# Paired mutations in a nanobody against a phosphatase-like domain

The target came from a Pseudomonadota protein annotated as beta-lactamase hydrolase-like, with a phosphatase-like domain.

Target sequence: MEIRRVDAHFAVAPQLQAGDMTRLADEGFTTIICNRPDGEEPGQPPVADIAEAATAAGLAFYFIPVSGGEFPDNAVSAFREVRQKASGPVLAFCRTGTRSITLETLANPDDRSVEDRLSRAAGAGYDLQGLAESLAG

Starting nanobody sequence: EVQLVESGGGLVQPGGSLRLSCAASGFHFEVYGMSWVRQAPGKGLEWVATIGTVFDDTDYVDSVKGRFTISRDNAKKSLYLQMNSLRAEDTAVYYCARGEDDGTEFDYRGQGTLVTVSS

The site consisted mostly of target loops and adjoining helices. The nanobody's CDR1 loop faced target Gly68, Gly69, Phe71 and Gly130. CDR2 met target Thr98 and the stretch from Ala122 to Asp127, while CDR3 approached target Arg95 and Arg99. Residues are numbered sequentially along each chain, without an antibody numbering scheme.

Every structure and binding outcome here came from computation, not measurement. Each mutant was compared with the parent sequence, the best design up to that point, and all mutations were in the nanobody.

## Histidine 28 to isoleucine and valine 31 to leucine

Predicted binding was weaker, and the parent sequence was kept. Its His28 had only grazed the target, whereas Val31 rested against target Phe71 and Thr98. Leucine may have crowded that spot, but the mutant had no reliable pose to show this.

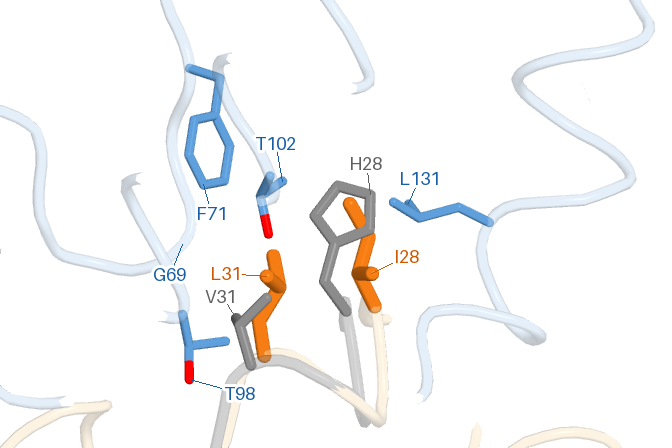
Histidine 28 to isoleucine and valine 31 to leucine near target Phe71 and Thr98, with old side chains gray, new ones orange and target residues blue. Throughout, dashed lines are the polar contacts of just the one model drawn; a bond that most other predictions lack is treated as absent in the text.

## Threonine 53 to serine and phenylalanine 55 to glutamine

This mutant had much weaker predicted binding and was dropped. Thr53 had packed against and hydrogen-bonded to target Thr98, while Phe55 covered target Ala122 and Gly125 through Asp127. Both mutations removed nonpolar surface, a possible cause, although the new contacts could not be established.

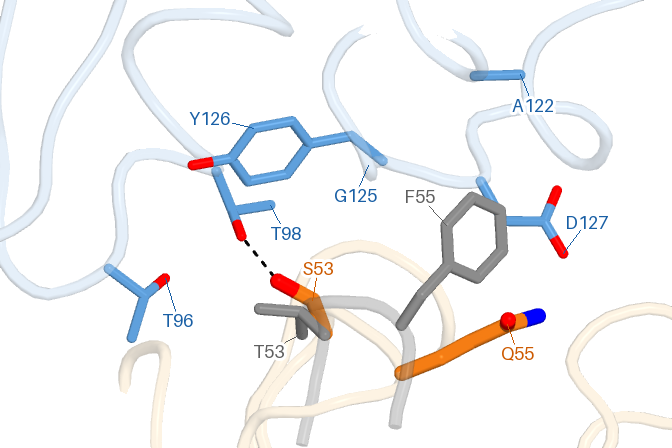
Threonine 53 to serine and phenylalanine 55 to glutamine near target Thr98 and Tyr126.

## Phenylalanine 55 to glycine and aspartate 101 to glutamate

Predicted binding again became much weaker, and no dependable pose emerged. Glutamate preserved the charge with which Asp101 had paired with target Arg99. Glycine removed an entire packing ring and probably loosened CDR2, making it the likelier cause.

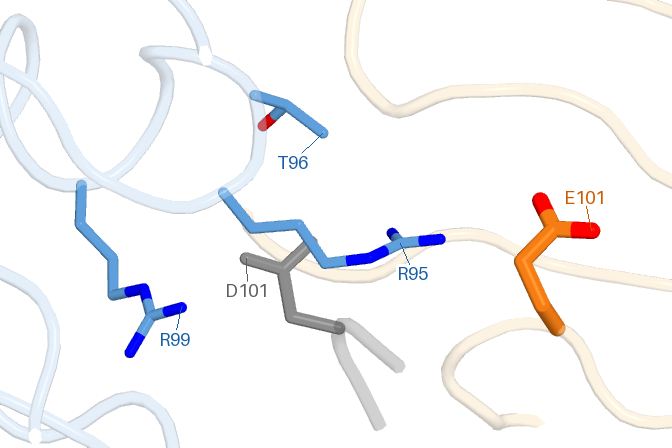
Aspartate 101 to glutamate near target Thr96 and Arg99, with the mutant laid onto the parent's pose.

## Threonine 53 to asparagine and phenylalanine 55 to tyrosine

These mutations weakened predicted binding and were discarded. Tyrosine kept an aromatic ring, but asparagine may have been the wrong shape to reproduce threonine's contacts with target Thr98. The mutant's placement was too uncertain to tell.

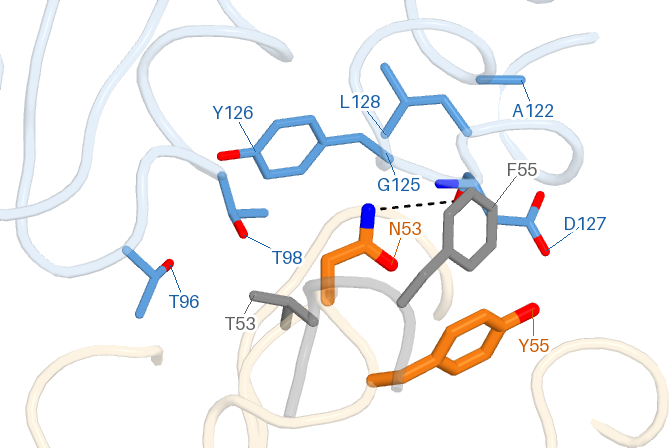
Threonine 53 to asparagine and phenylalanine 55 to tyrosine beside target Thr98 and Tyr126.

## Histidine 28 to isoleucine and phenylalanine 55 to arginine

Predicted binding was much stronger, and this mutant became the parent sequence. Ile28 packed against target Phe71, a suitable partner for a nonpolar side chain. Arg55 retained the backbone hydrogen bond to target Gly125 and added a bond to the Ala122 backbone, despite the like charge of target Arg4 nearby. Nanobody Glu30 also gained hydrogen bonds to the backbone of target Gly130 and Leu131, while losing its packing on Leu131. Neither mutation could be credited alone.

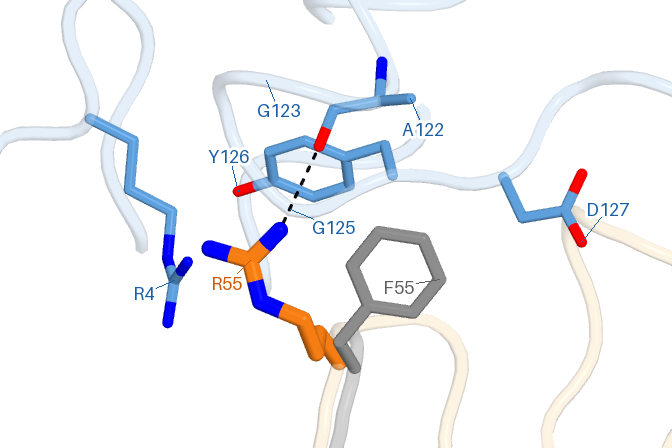
Phenylalanine 55 to arginine among target Arg4, Ala122 and Gly125.

## Valine 54 to aspartate and glycine 103 to glutamine

The result was much weaker predicted binding, with no trustworthy pose. Val54 had lain against target Arg4 and Tyr126, whereas Gly103 made no consistent contact. Placing a carboxylate against the tyrosine may have cost more than the nearby arginine could repay.

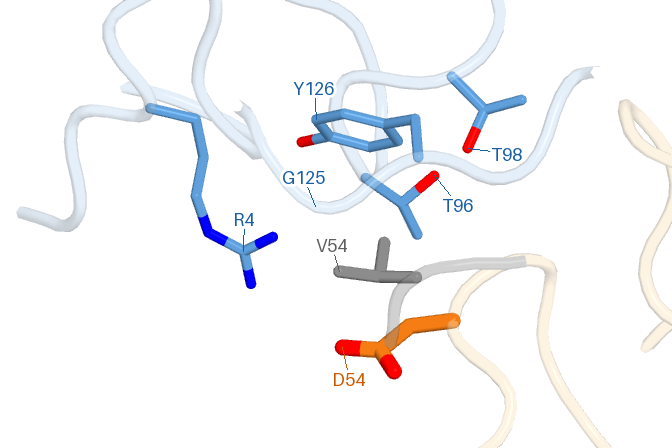
Valine 54 to aspartate near target Arg4 and Tyr126.

## Glutamate 30 to aspartate and threonine 53 to alanine

Binding was predicted to be much weaker, so the parent sequence stood. Aspartate shortened the side chain facing target Gly130 and Leu131, and alanine lacked a hydroxyl to offer target Thr98. Without a reliable model, the two effects could not be separated.

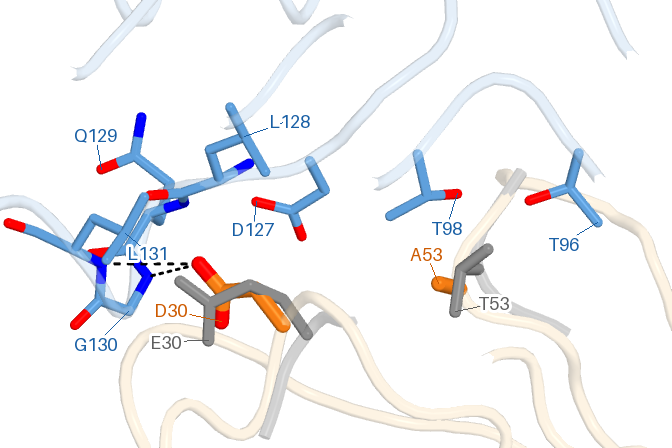
Glutamate 30 to aspartate and threonine 53 to alanine near target Thr98, Gly130 and Leu131.

## Valine 54 to leucine and arginine 55 to methionine

This pair made predicted binding much weaker and was rejected. Leu54 still touched target Arg4 and Tyr126. Met55 packed broadly and kept the backbone bond to target Gly125, but lost the hydrogen bond to Ala122. These modest differences did not explain so large a decline.

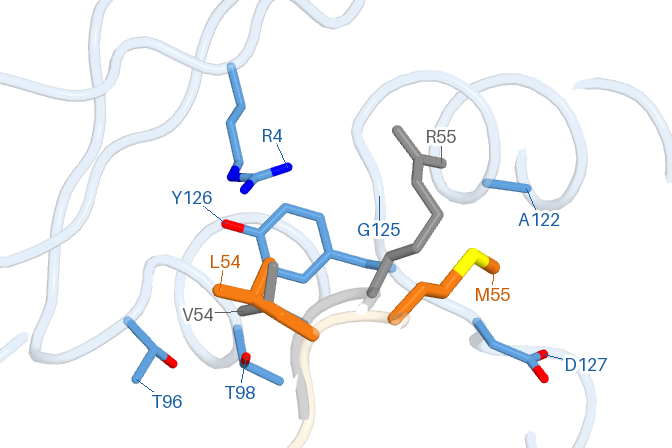
Valine 54 to leucine and arginine 55 to methionine beside target Arg4, Ala122 and Tyr126.

## Glutamate 30 to aspartate and arginine 55 to leucine

Predicted binding grew stronger, and both mutations were carried forward. Asp30 preserved the hydrogen bonds to the backbone of target Gly130 and Leu131. Leu55 stayed bonded to target Gly125 and removed the positive charge near target Arg4. That relief may have helped offset the loss of two hydrogen bonds, from Arg55 to target Ala122 and from nanobody Lys77 to target Gly130. Aspartate's acceptance here also cast suspicion on Ala53 in the earlier pairing.

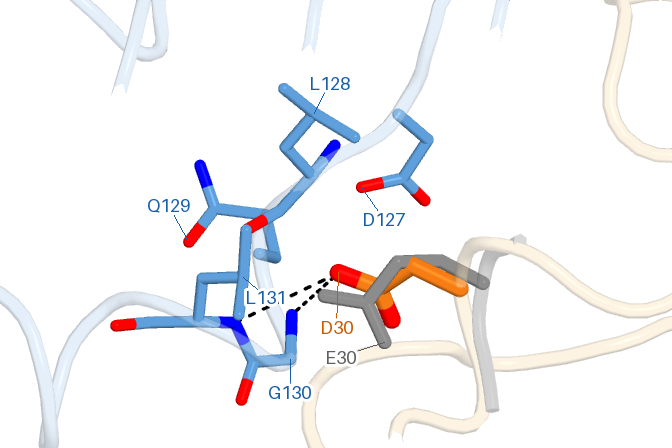
Glutamate 30 to aspartate beside target Leu128, Gly130 and Leu131.

## Aspartate 30 to methionine and valine 54 to leucine

Much weaker predicted binding followed, and the pose was unresolved. Methionine could not replace the carboxylate's hydrogen bonds to the target backbone. Leucine at position 54, where valine had met target Tyr126, had now appeared in two unfavorable mutants and may also have contributed.

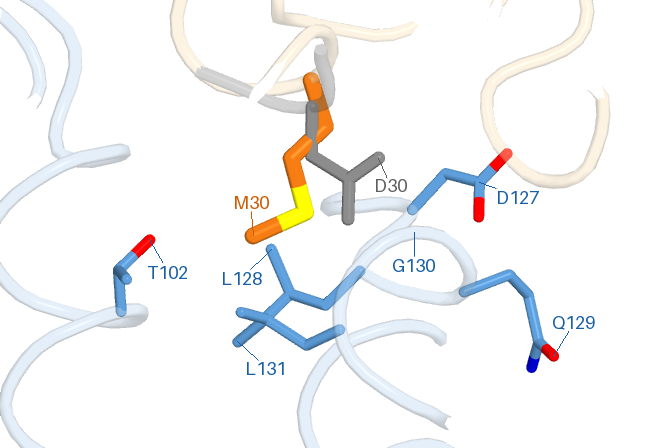
Aspartate 30 to methionine near target Gly130 and Leu131.

## Valine 31 to leucine and threonine 53 to valine

The mutant's predicted binding was much weaker. Val31 had touched target Phe71, Thr98 and Thr102, but Leu31 reached only Phe71. Val53, similar to threonine in shape, packed against target Thr96 and Thr98 without the hydrogen bond. Nanobody Tyr32 also lost its packing on target Gly69. Any of these losses could have mattered.

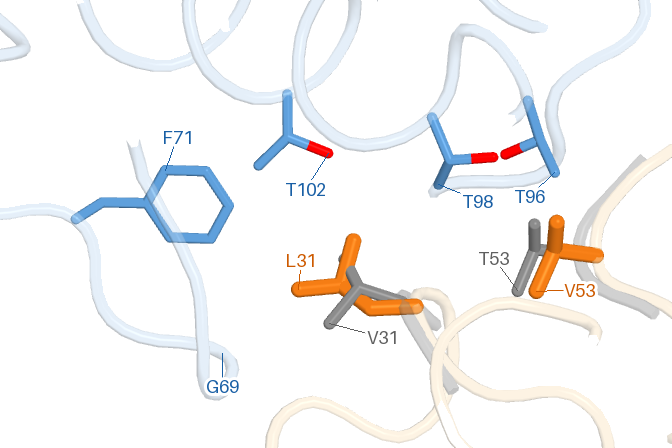
Valine 31 to leucine and threonine 53 to valine among target Phe71, Thr98 and Thr102.

## Tyrosine 32 to serine and threonine 53 to leucine

Here predicted binding was much weaker, and the nanobody could not be placed with confidence. Serine removed the ring that had rested on target Gly69, and leucine removed the hydroxyl facing target Thr98, probably disturbing both patches.

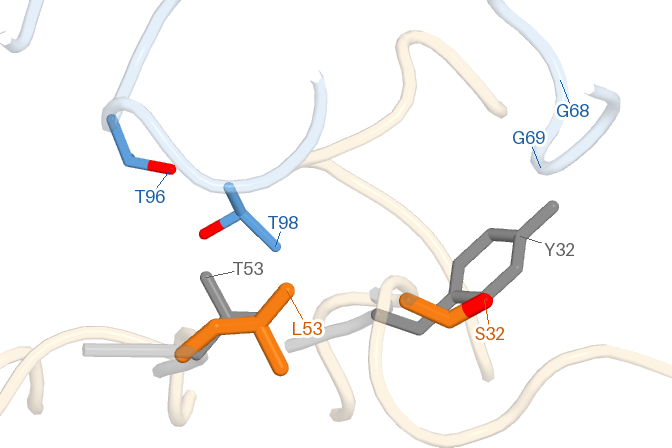
Tyrosine 32 to serine and threonine 53 to leucine near target Gly68, Gly69 and Thr98.

## Isoleucine 28 to tyrosine and aspartate 30 to arginine

The parent sequence was retained because predicted binding became much weaker. Tyrosine may have been too bulky beside target Phe71 and Leu131, and arginine's side chain could not accept hydrogen bonds as aspartate had. No reliable pose was available to check either inference.

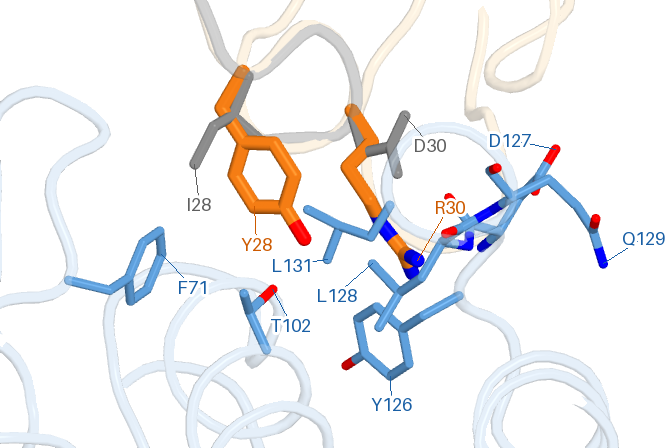
Isoleucine 28 to tyrosine and aspartate 30 to arginine near target Phe71 and Leu131, with the mutant laid onto the parent's pose.

## Aspartate 30 to glycine and tyrosine 32 to methionine

This combination gave much weaker predicted binding and was set aside. Gly30 scarcely reached the target. Met32 lay against target Gly68 and Gly69 without tyrosine's hydrogen bonds. New contacts elsewhere, including a bond from nanobody Thr53 to target Thr96, apparently could not make up for the missing carboxylate and ring.

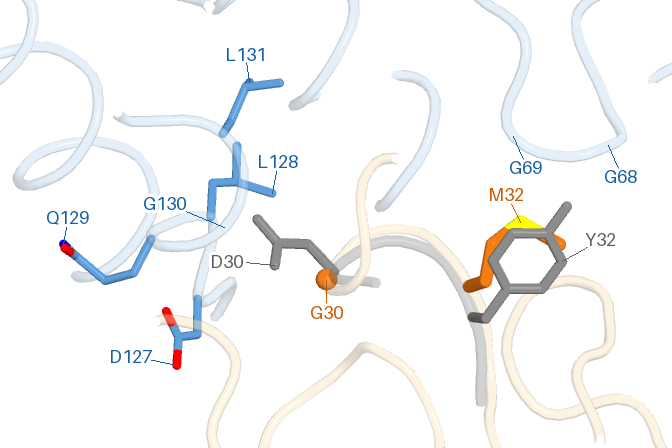
Aspartate 30 to glycine and tyrosine 32 to methionine near target Gly68, Gly69 and Gly130.

## Tyrosine 32 to phenylalanine and aspartate 101 to glutamate

Predicted binding was stronger, and both mutations were kept. Phe32 packed against target Gly68 and Gly69, suggesting that tyrosine's hydrogen bonds were dispensable. In the parent sequence, Asp101 had merely brushed target Arg95. The longer Glu101 formed a salt bridge with target Arg99 and hydrogen bonds to the backbone and side chain of Thr96. Nanobody Glu100 and Asp102 gained packing too. The added reach plausibly helped, although it was not tested alone.

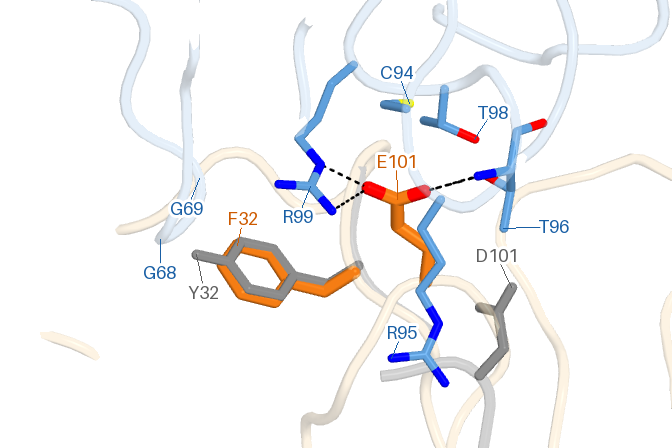
Tyrosine 32 to phenylalanine and aspartate 101 to glutamate near target Gly69, Thr96 and Arg99, with the parent laid onto the new pose.

## The resulting nanobody

This last mutant was the best overall, with much stronger predicted binding than the start and a confidently modelled interface. It carried Ile28, Asp30, Phe32, Leu55 and Glu101.

Final sequence: EVQLVESGGGLVQPGGSLRLSCAASGFIFDVFGMSWVRQAPGKGLEWVATIGTVLDDTDYVDSVKGRFTISRDNAKKSLYLQMNSLRAEDTAVYYCARGEEDGTEFDYRGQGTLVTVSS

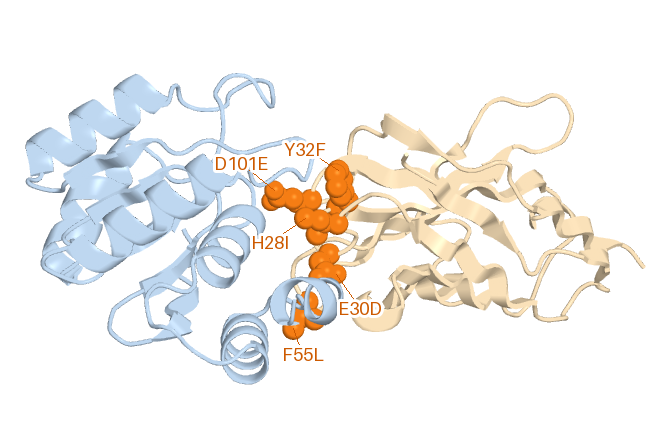
The final complex, with the target pale blue, the nanobody pale orange and side chains differing from the start as orange spheres.

## What the target wanted from a binder

In CDR1, the predictions favored nonpolar Ile28 and compact Val31 against target Phe71, a carboxylate at 30 for the backbone of target Gly130 and Leu131, and an aromatic ring at 32 over target Gly68 and Gly69.

In CDR2, they favored Thr53 for both packing and hydrogen bonding to target Thr98, and Val54 against target Tyr126. Position 55 bonded to target Gly125 through its backbone and accommodated leucine or arginine. In CDR3, they favored acidic Glu101 and Asp102 opposite target Arg99 and Arg95.

The changes to avoid were replacing Thr53 or Val54, enlarging Val31, and removing the acid at 30 or the ring at 32. Each always accompanied weaker predicted binding, although with paired mutations the individual costs remained inferences.